A lone histidine sits on a helix beside the strands that form most of this site on the target, an enoyl-CoA hydratase from Enterococcaceae. The binder is a nanobody, with binding loops CDR1, CDR2 and CDR3. Every structure and binding effect described here is computed, not measured.

Target sequence: MKFLNPENRIGKTIEELSEGDSISLTETIEDNQLLLYLGLSNDANPLFIQHDFSQKTEYGRPIVPTILLMGTISSAISKHLPGAGSNIVNFSFNLIKPVYHYETLTYHFEVIQIDKMKDVVTLSVTAENFEDERVLDSVVMVRPPKLVQMIEDSQ

Starting nanobody: DVQLVESGGGSVQAGGSLRLSCAASGKTKFILAMGWFRQAPGKEREGVAAGATKNGRTYYADSVKGRFTVSLDNAENTVYLQMNSLKPEDTALYYCAASYISYPGQLDPEDYDYWGQGTQVTVSS

In silico complex, binder last:
């Protein structure tokens, strides 16, 4: 039987990963994602949503919540590197520049360390805006998926 | 909202050369990879060659290494495939593809978001 649903595909196990494995992706934060964050988190910080408040700050207009940027990083890890079944176990994040609504970022992910004894890989993550300015750095420690497969006949 | 248009296909004798081109239009500024795929009758679509738009790295299937060269013109949003030393087994429908992701060795069709209609390449013995 063929599986036609790619979301059920297991990502790379720790044995399939190598230092230097990488992926880049482009993502835009739009208003619908902000509304979902507000509803999920109940975080109505006026810095994220109110122009009158934000124009009085150093930012000048509403900014994207840091958690949404972290969410994009988490989603990419779950989809691509290592992929489905990955579990983030440590997440260090530095926002270097504010990100505004409808800005598009290019994210770069790289495996910088593999610890087979602890079953953990470390990813370096950076992102740039369209002006090629660095806006964030992150280091994410991930437990890759392990093969949990149907038992095959082992004759 | 990205459209890809291939050109340059045709018929050639074994040992000959062809150059394919693919122009992208629409929302092209966020494309991170462009590549070439092919499908021969009765076979699955397979990756041939691809390039990353930001760092210029290129990747090739083993069957075409040394014979094919992919190049990108980011100013024109165009990817090229120079095919040299063509063999009858290179006969296929060749597709251009584009992606909003990029990784080394990106030759899996499932990782490409946009596709052209294809251009036929026929190599006779």
């Amino acid at each position: 039987m063929k599986f036609l649903n790619p979301e059920n595909r297991i990502g790379k196990t720790i044995e399939e990963l190598s230092e230097g494995d990488s992926i880049s992706l482009t993502e835009t934060i739009e208003d619908n994602q902000l509304l979902l964050y507000l509803g999920l988190s109940n975080d109505a910080n006026p810095l994220f949503i109110q122009h009158d408040f934000s124009q009085k700050t150093e930012y000048g207009r509403p900014i994207v919540p840091t958690i949404l940027l972290m969410g994009t990083i988490s989603s990419a890890i779950s989809k691509h590197l290592p992929g489905a079944g990955s579990n983030i176990v440590n997440f260090s994040f530095n926002l270097i520049k504010p990100v505004y609504h409808y800005e598009t970022l290019t994210y770069h992910f790289e495996v910088i360390q593999i610890d087979k004894m602890k079953d953990v890989v470390t990813l370096s993550v950076t992102a740039e805006n369209f002006e090629d300015e660095r806006v964030l750095d992150s280091v994410v420690m991930v437990r890759p998926p392990k093969l949990v497969q149907m038992i095959e006949d082992s004759q | 909202d990205v459209q890809l248009v291939e050109s340059g296909g045709g018929s050639v004798q074994a040992g000959g050369s062809l150059r394919l081109s693919c122009a992208a239009s629409g929302k092209t500024k966020f494309i991170l990879a462009m590549g070439w795929f092919r499908q021969a009758p009765g076979k699955e679509r397979e990756g041939v060659a691809a390039g990353a738009t930001k760092n210029g790295r290129t990747y090739y299937a083993d069957s075409v290494k040394g014979r094919f060269t992919v190049s990108l013109d980011n100013a024109e949003n165009t990817v090229y495939l120079q095919m040299n030393s063509l063999k009858p087994e290179d006969t296929a429908l060749y597709y251009c593809a584009a992606s909003y992701i990029s990784y080394p060795g990106q030759l899996d069709p499932e990782d490409y978001d946009y596709w052209g209609q294809g251009t036929q390449v026929t190599v006779s013995s």

Numbering is sequential along each chain, not by an antibody scheme. Each variant makes substitutions in the incumbent, the best nanobody so far, and is compared with it.

## Variant 1: Q106L

Problem: Q106 in CDR3 has no steady contact with the target. If Q106L were made, would you predict a stronger or weaker binder?

Solution: Weaker, by prediction, so the starting design stays. The variant cannot be placed confidently on the target, and the contacts do not explain why.

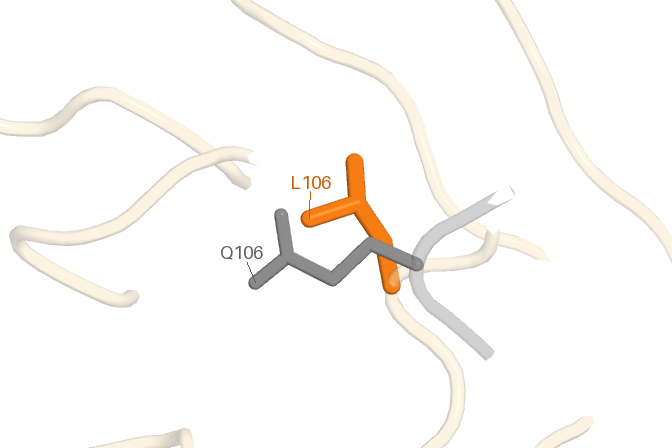
Q106L, with the old side chain gray and the new one orange; target residues, blue in other close-ups, are too distant to be drawn. Each close-up shows one of several predicted models, with close polar atoms joined by dashes; the text follows the consensus of the predictions, so the two can differ.

## Variant 2: Y103F

Problem: Y103 in CDR3 rests against target I23. In what direction, if any, would Y103F move predicted binding?

Solution: It stays about level, and the incumbent remains. F103 also rests against I23, suggesting that the ring does the work without needing the hydroxyl.

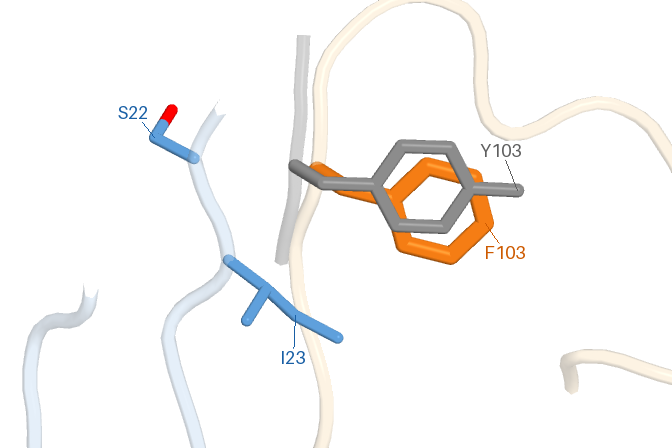
Y103F with target S22 and I23.

## Variant 3: S102Y

Problem: S102 in CDR3 shares a backbone-to-backbone hydrogen bond with target S24. Can you tell whether S102Y improves or worsens predicted binding?

Solution: Neither; it looks neutral and is not adopted. Y102 keeps the bond, which uses no side-chain atoms, and the ring apparently finds room.

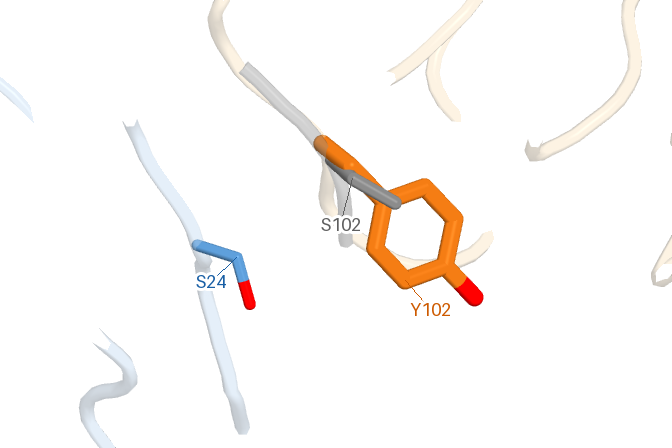
S102Y with target S24.

## Variant 4: S102T

Problem: S102T adds a methyl group to the serine paired with target S24. Would you expect a stronger or weaker binder?

Solution: A weaker one is predicted, with no reliable bound arrangement, so serine stays. Since tyrosine is tolerated, size alone is an unlikely cause; threonine's branching next to the backbone may be the difficulty.

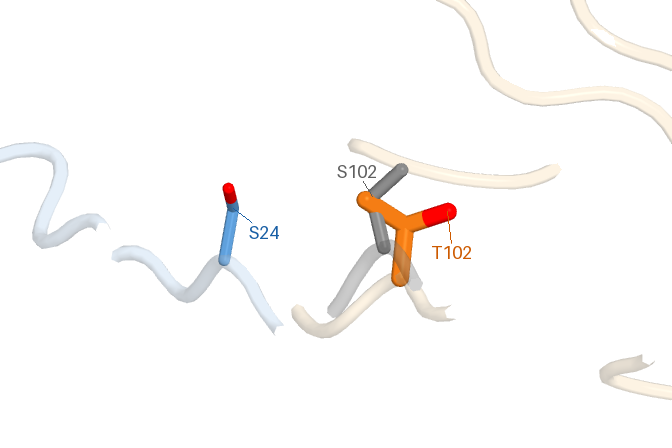
S102T beside target S24.

## Variant 5: I101V and S102G

Problem: In CDR3, I101 nestles against target I23, L25 and the helix histidine H80, while S102 bonds to target S24. Which way, if any, would I101V with S102G move predicted binding?

Solution: Downward, and both are dropped. The variant's placement is uncertain. Valine may fill the hydrophobic patch less fully, or glycine may loosen the backbone, but their effects cannot be separated.

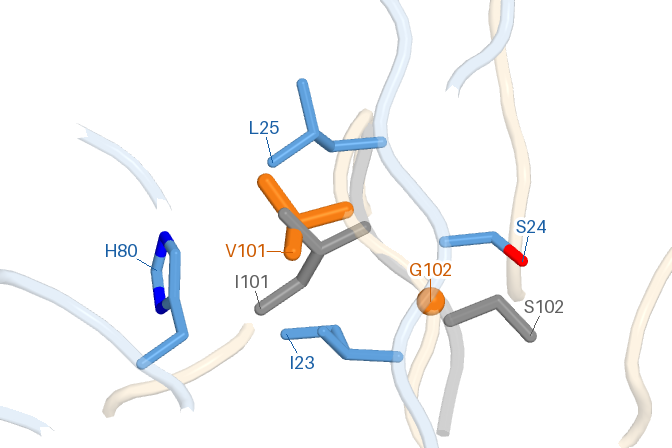
I101V and S102G laid onto the earlier design's pose, with target I23, S24, L25 and H80.

## Variant 6: T53I and K54S

Problem: Neither T53 nor K54 in CDR2 touches the target consistently. Does T53I with K54S improve or worsen predicted binding?

Solution: The pair worsens it and is discarded. No dependable complex emerges, and there is no original contact at either position to account for the loss.

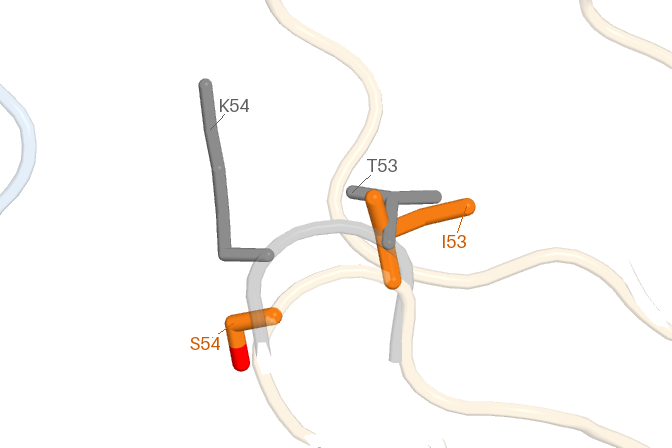
T53I and K54S, with no target residue close enough to draw.

## Variant 7: S102N

Problem: The binder's S102 holds target S24 through its backbone. If S102N were made, would you predict a stronger or weaker binder?

Solution: The prediction is weaker, without a trustworthy pose, and serine remains. Asparagine's amide might compete for backbone hydrogen bonds in a way that tyrosine cannot, though this is conjecture.

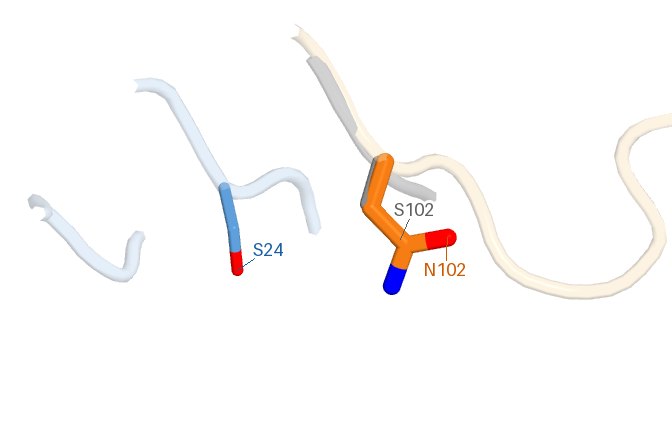
S102N near target S24.

## Variant 8: L32S

Problem: L32 in CDR1 lies across target S24, L25 and T106. In what direction, if any, would L32S move predicted binding?

Solution: Downward, so leucine stays. The pose is too uncertain to assign new contacts. A small polar serine probably cannot cover the strand surface that leucine buries.

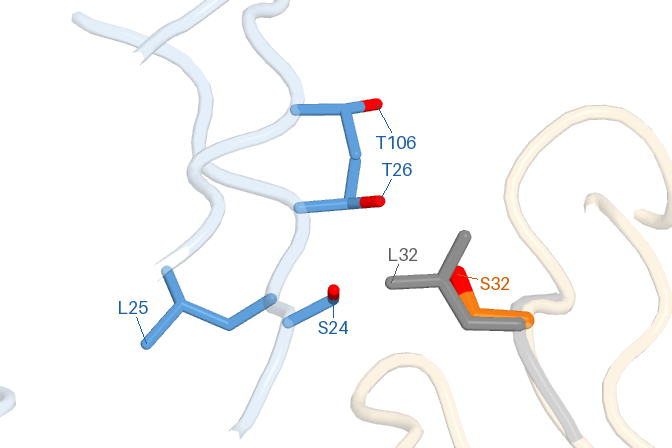
L32S laid onto the earlier design's pose, with target S24, L25, T26 and T106.

## Variant 9: Y100R

Problem: The backbone of Y100 in CDR3 hydrogen-bonds to that of target T26. Can you tell whether Y100R improves or worsens predicted binding?

Solution: It improves it, and this variant becomes the incumbent. R100 makes the same backbone bond, so the contacts alone do not explain the gain. Its positive charge may suit the nearby acidic E27 of the target.

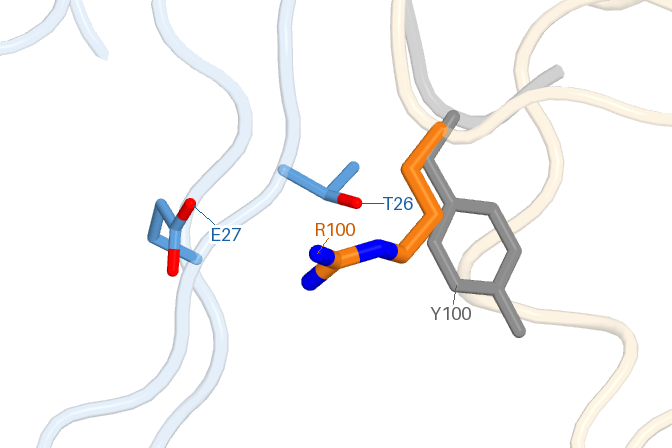
Y100R with target T26 and E27.

## Variant 10: I101S

Problem: The binder's I101 fits against target I23, L25 and H80. If I101S were made, would you expect a stronger or weaker binder?

Solution: Far weaker, by prediction, and isoleucine is retained. No convincing bound pose remains. Serine removes most of the hydrocarbon that meets these three residues, suggesting that I101 is a central hydrophobic anchor.

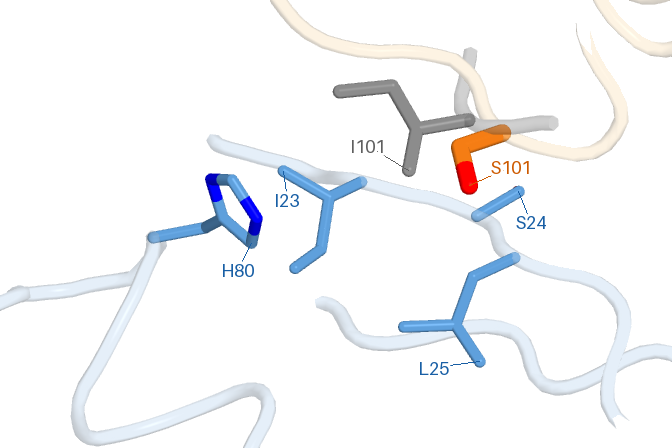
I101S with target I23, S24, L25 and H80.

## Variant 11: R100D and Y103R

Problem: In CDR3, R100 pairs with the backbone of target T26, and Y103 leans on target I23. Which way, if any, would R100D with Y103R move predicted binding?

Solution: Downward, and neither is kept. The complex cannot be modelled with confidence. Aspartate may repel target E27, and arginine may be a poor partner for I23; either or both could be responsible.

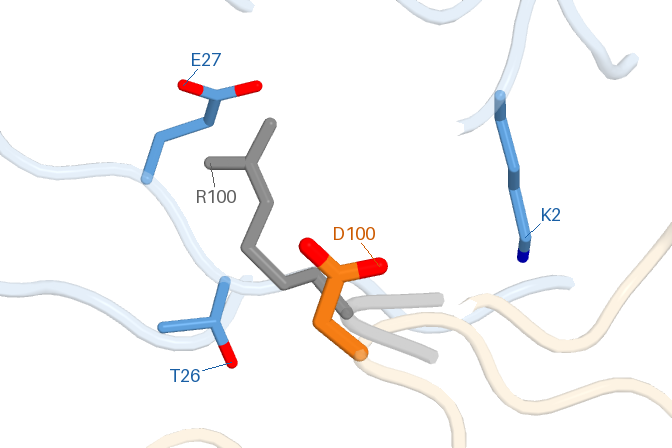
R100D with target K2, T26 and E27.

## Variant 12: F30Y and L32N

Problem: In the incumbent's CDR1, F30 makes a backbone hydrogen bond to target T26 and touches target T104, while L32 covers target S24, L25, T26 and T106. Does F30Y with L32N improve or worsen predicted binding?

Solution: The pair worsens it and is dropped. Y30 lies against target T26, T104 and F130 but lacks the backbone bond. N32 touches S24 and hydrogen-bonds to T26, giving up L25 and T106. The binder's K29 gains a hydrogen bond to the backbone of F130. The new contacts apparently fail to offset those lost, though neither substitution can be blamed alone.

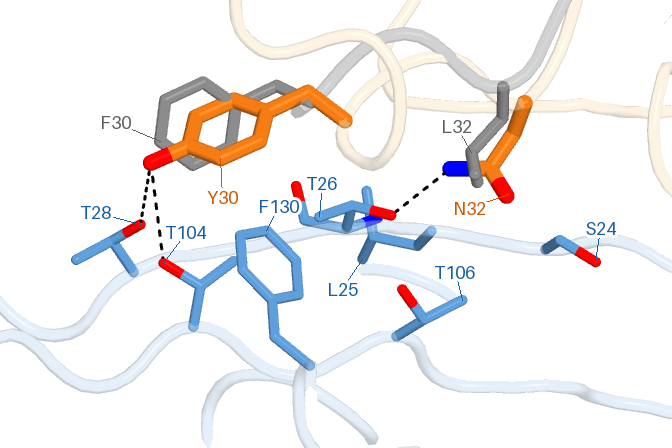
F30Y and L32N with target S24, L25, T26, T28, T104, T106 and F130.

## Variant 13: P104N and Y112F

Problem: In CDR3, P104 only grazes target S22, and Y112 has no lasting target contact. If P104N and Y112F were made together, would you predict a stronger or weaker binder?

Solution: Stronger, as computed, and both enter the incumbent. Neither new residue touches the target steadily, so contacts offer no explanation. Replacing a rigid proline might let the loop settle better, but Y112F could also be responsible.

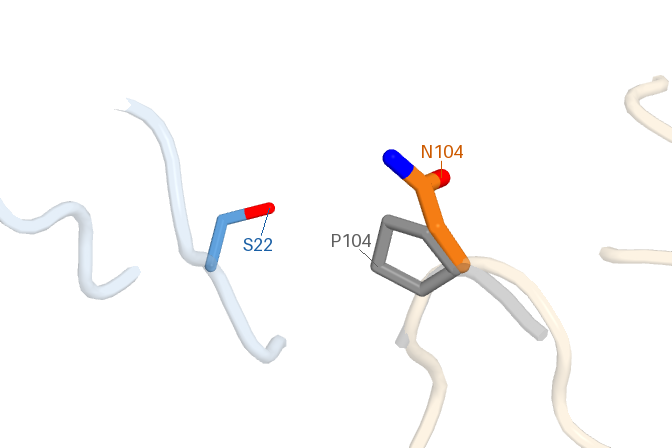
P104N with target S22.

## Variant 14: K29R

Problem: K29 in CDR1 lies against F130 in a target loop. In what direction, if any, would K29R move predicted binding?

Solution: It roughly stays put, so lysine remains. R29 preserves the contact and adds a hydrogen bond to the backbone of F130. Such a bond may bring little net benefit when it replaces bonds to water.

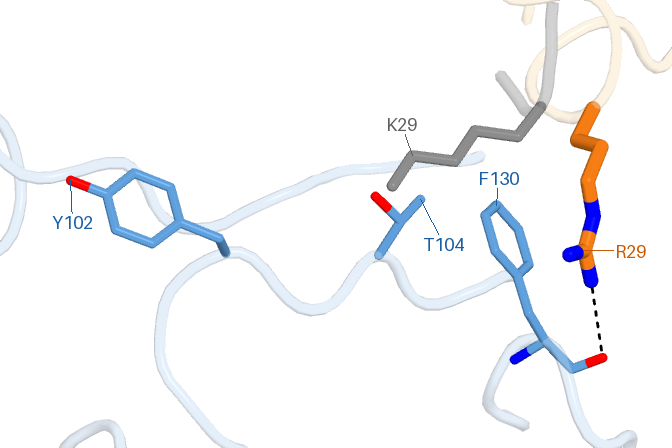
K29R with target Y102, T104 and F130.

## Variant 15: Y103R

Problem: The binder's Y103 still rests on target I23. Can you tell whether Y103R alone improves or worsens predicted binding?

Solution: It worsens it greatly and is rejected. The nanobody has no reliable placement. Given that phenylalanine is tolerated, this hydrophobic spot probably suits an aromatic ring much better than a flexible, charged chain.

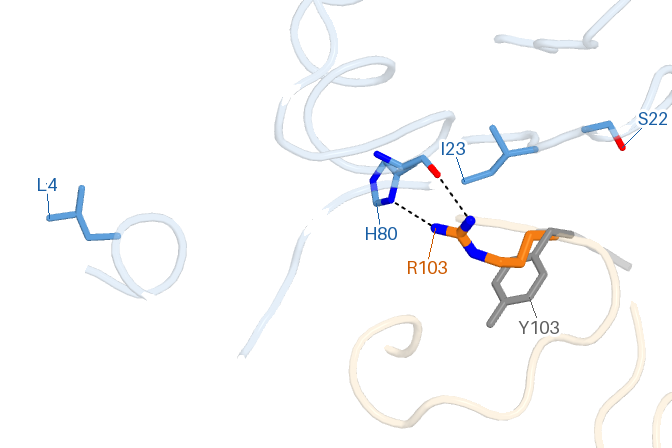
Y103R with target L4, S22, I23 and H80.

## Variant 16: R100Y and N104P

Problem: The binder's R100 bonds to the backbone of target T26, while its N104 has no steady target partner. If R100Y and N104P restored the starting residues, would you expect a stronger or weaker binder?

Solution: A weaker one is predicted, and the incumbent stands. Y100 keeps the backbone bond, P104 brushes target S22, and the binder's F30 gains packing against T26. The result fits the earlier benefit of arginine but does not isolate the role of position 104.

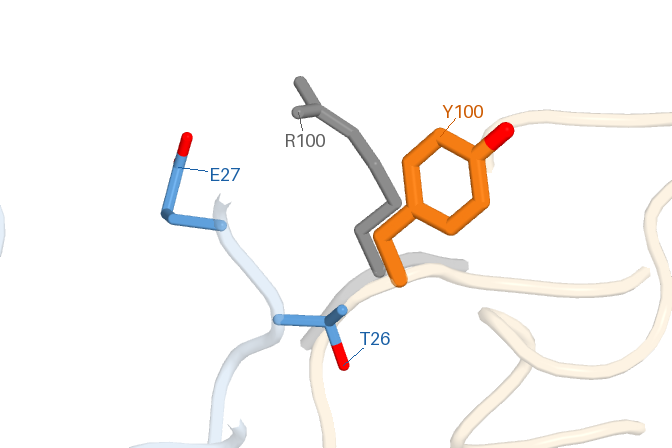
R100Y with target T26 and E27.

## Variant 17: L32E

Problem: The binder's L32 spans target S24, L25, T26 and T106. Which way, if any, would L32E move predicted binding?

Solution: Downward, so leucine is kept. E32 hydrogen-bonds to S24 and T26, including the latter's backbone, and still touches S24 and L25. The binder's K29 gains a bond to target T104, while F30 shifts its packing from T104 to target T26 and E27. However, both F30 and R100 lose their backbone bonds to T26. Glutamate seems to trade hydrophobic cover and backbone pairing for less useful polar contacts.

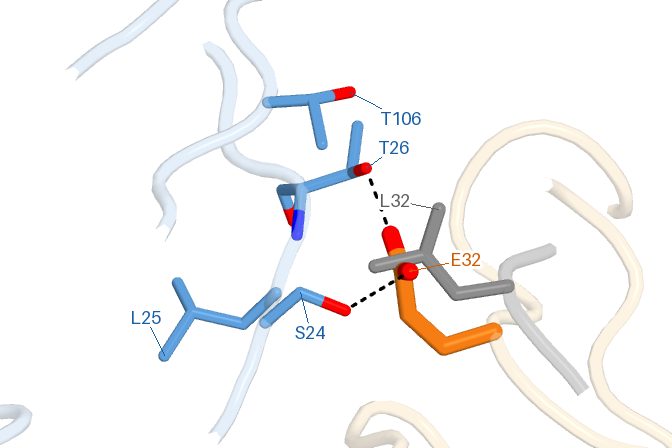
L32E with target S24, L25, T26 and T106.

## Variant 18: F30S

Problem: F30 in CDR1 makes a backbone hydrogen bond to target T26 and presses against target T104. Does F30S improve or worsen predicted binding?

Solution: It improves it and is carried forward. S30 keeps the bond but loses the T104 contact, and the binder's R100 gains another hydrogen bond to the backbone of T26. Removing the bulky ring may give the arginine room to approach the strand.

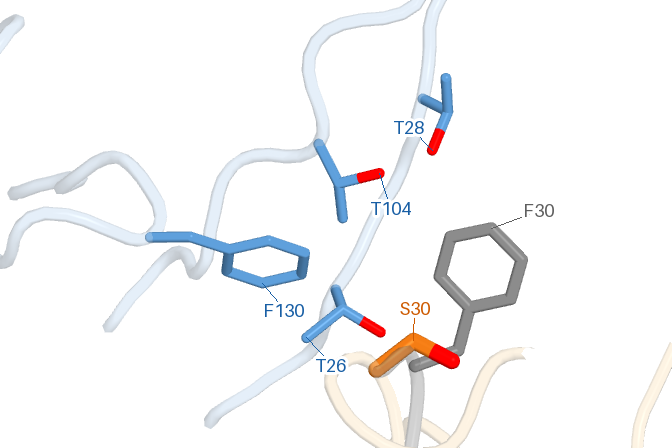
F30S with target T26, T28, T104 and F130.

## The resulting design

The best design carries F30S, Y100R, P104N and Y112F. It is predicted to bind far better than the starting nanobody, with moderate confidence in the modelled interface.

Final nanobody: DVQLVESGGGSVQAGGSLRLSCAASGKTKSILAMGWFRQAPGKEREGVAAGATKNGRTYYADSVKGRFTVSLDNAENTVYLQMNSLKPEDTALYYCAASRISYNGQLDPEDFDYWGQGTQVTVSS

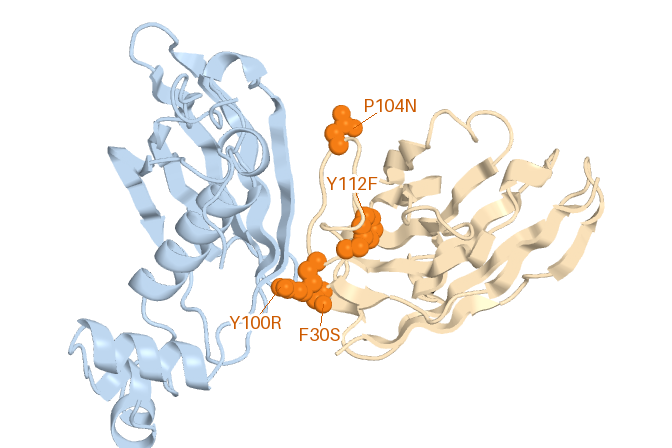
The final complex, with the target pale blue, the binder pale orange and side chains that differ from the start as orange spheres.

The predictions favor a binder whose CDR3 pairs with a target strand, backbone to backbone, joining position 100 to target T26 and position 102 to target S24. Arginine is preferred at 100, where it forms a salt bridge with target E27 in the final model. Serine or tyrosine suits 102, whereas threonine and asparagine are disfavored.

Around that pairing, they favor hydrophobic side chains: isoleucine at 101 against target I23, L25 and H80, an aromatic ring at 103 against I23, and leucine at 32 across target S24 to T26 and T106. Serine outperforms phenylalanine at binder position 30, at least alongside R100, and either lysine or arginine at 29 serves against target F130. The binder's N104 and F112 are supported only as a pair.

Above all, the predictions argue against serine at 101 and arginine at 103. They also discourage polar or acidic replacements at 32, even those that make new hydrogen bonds.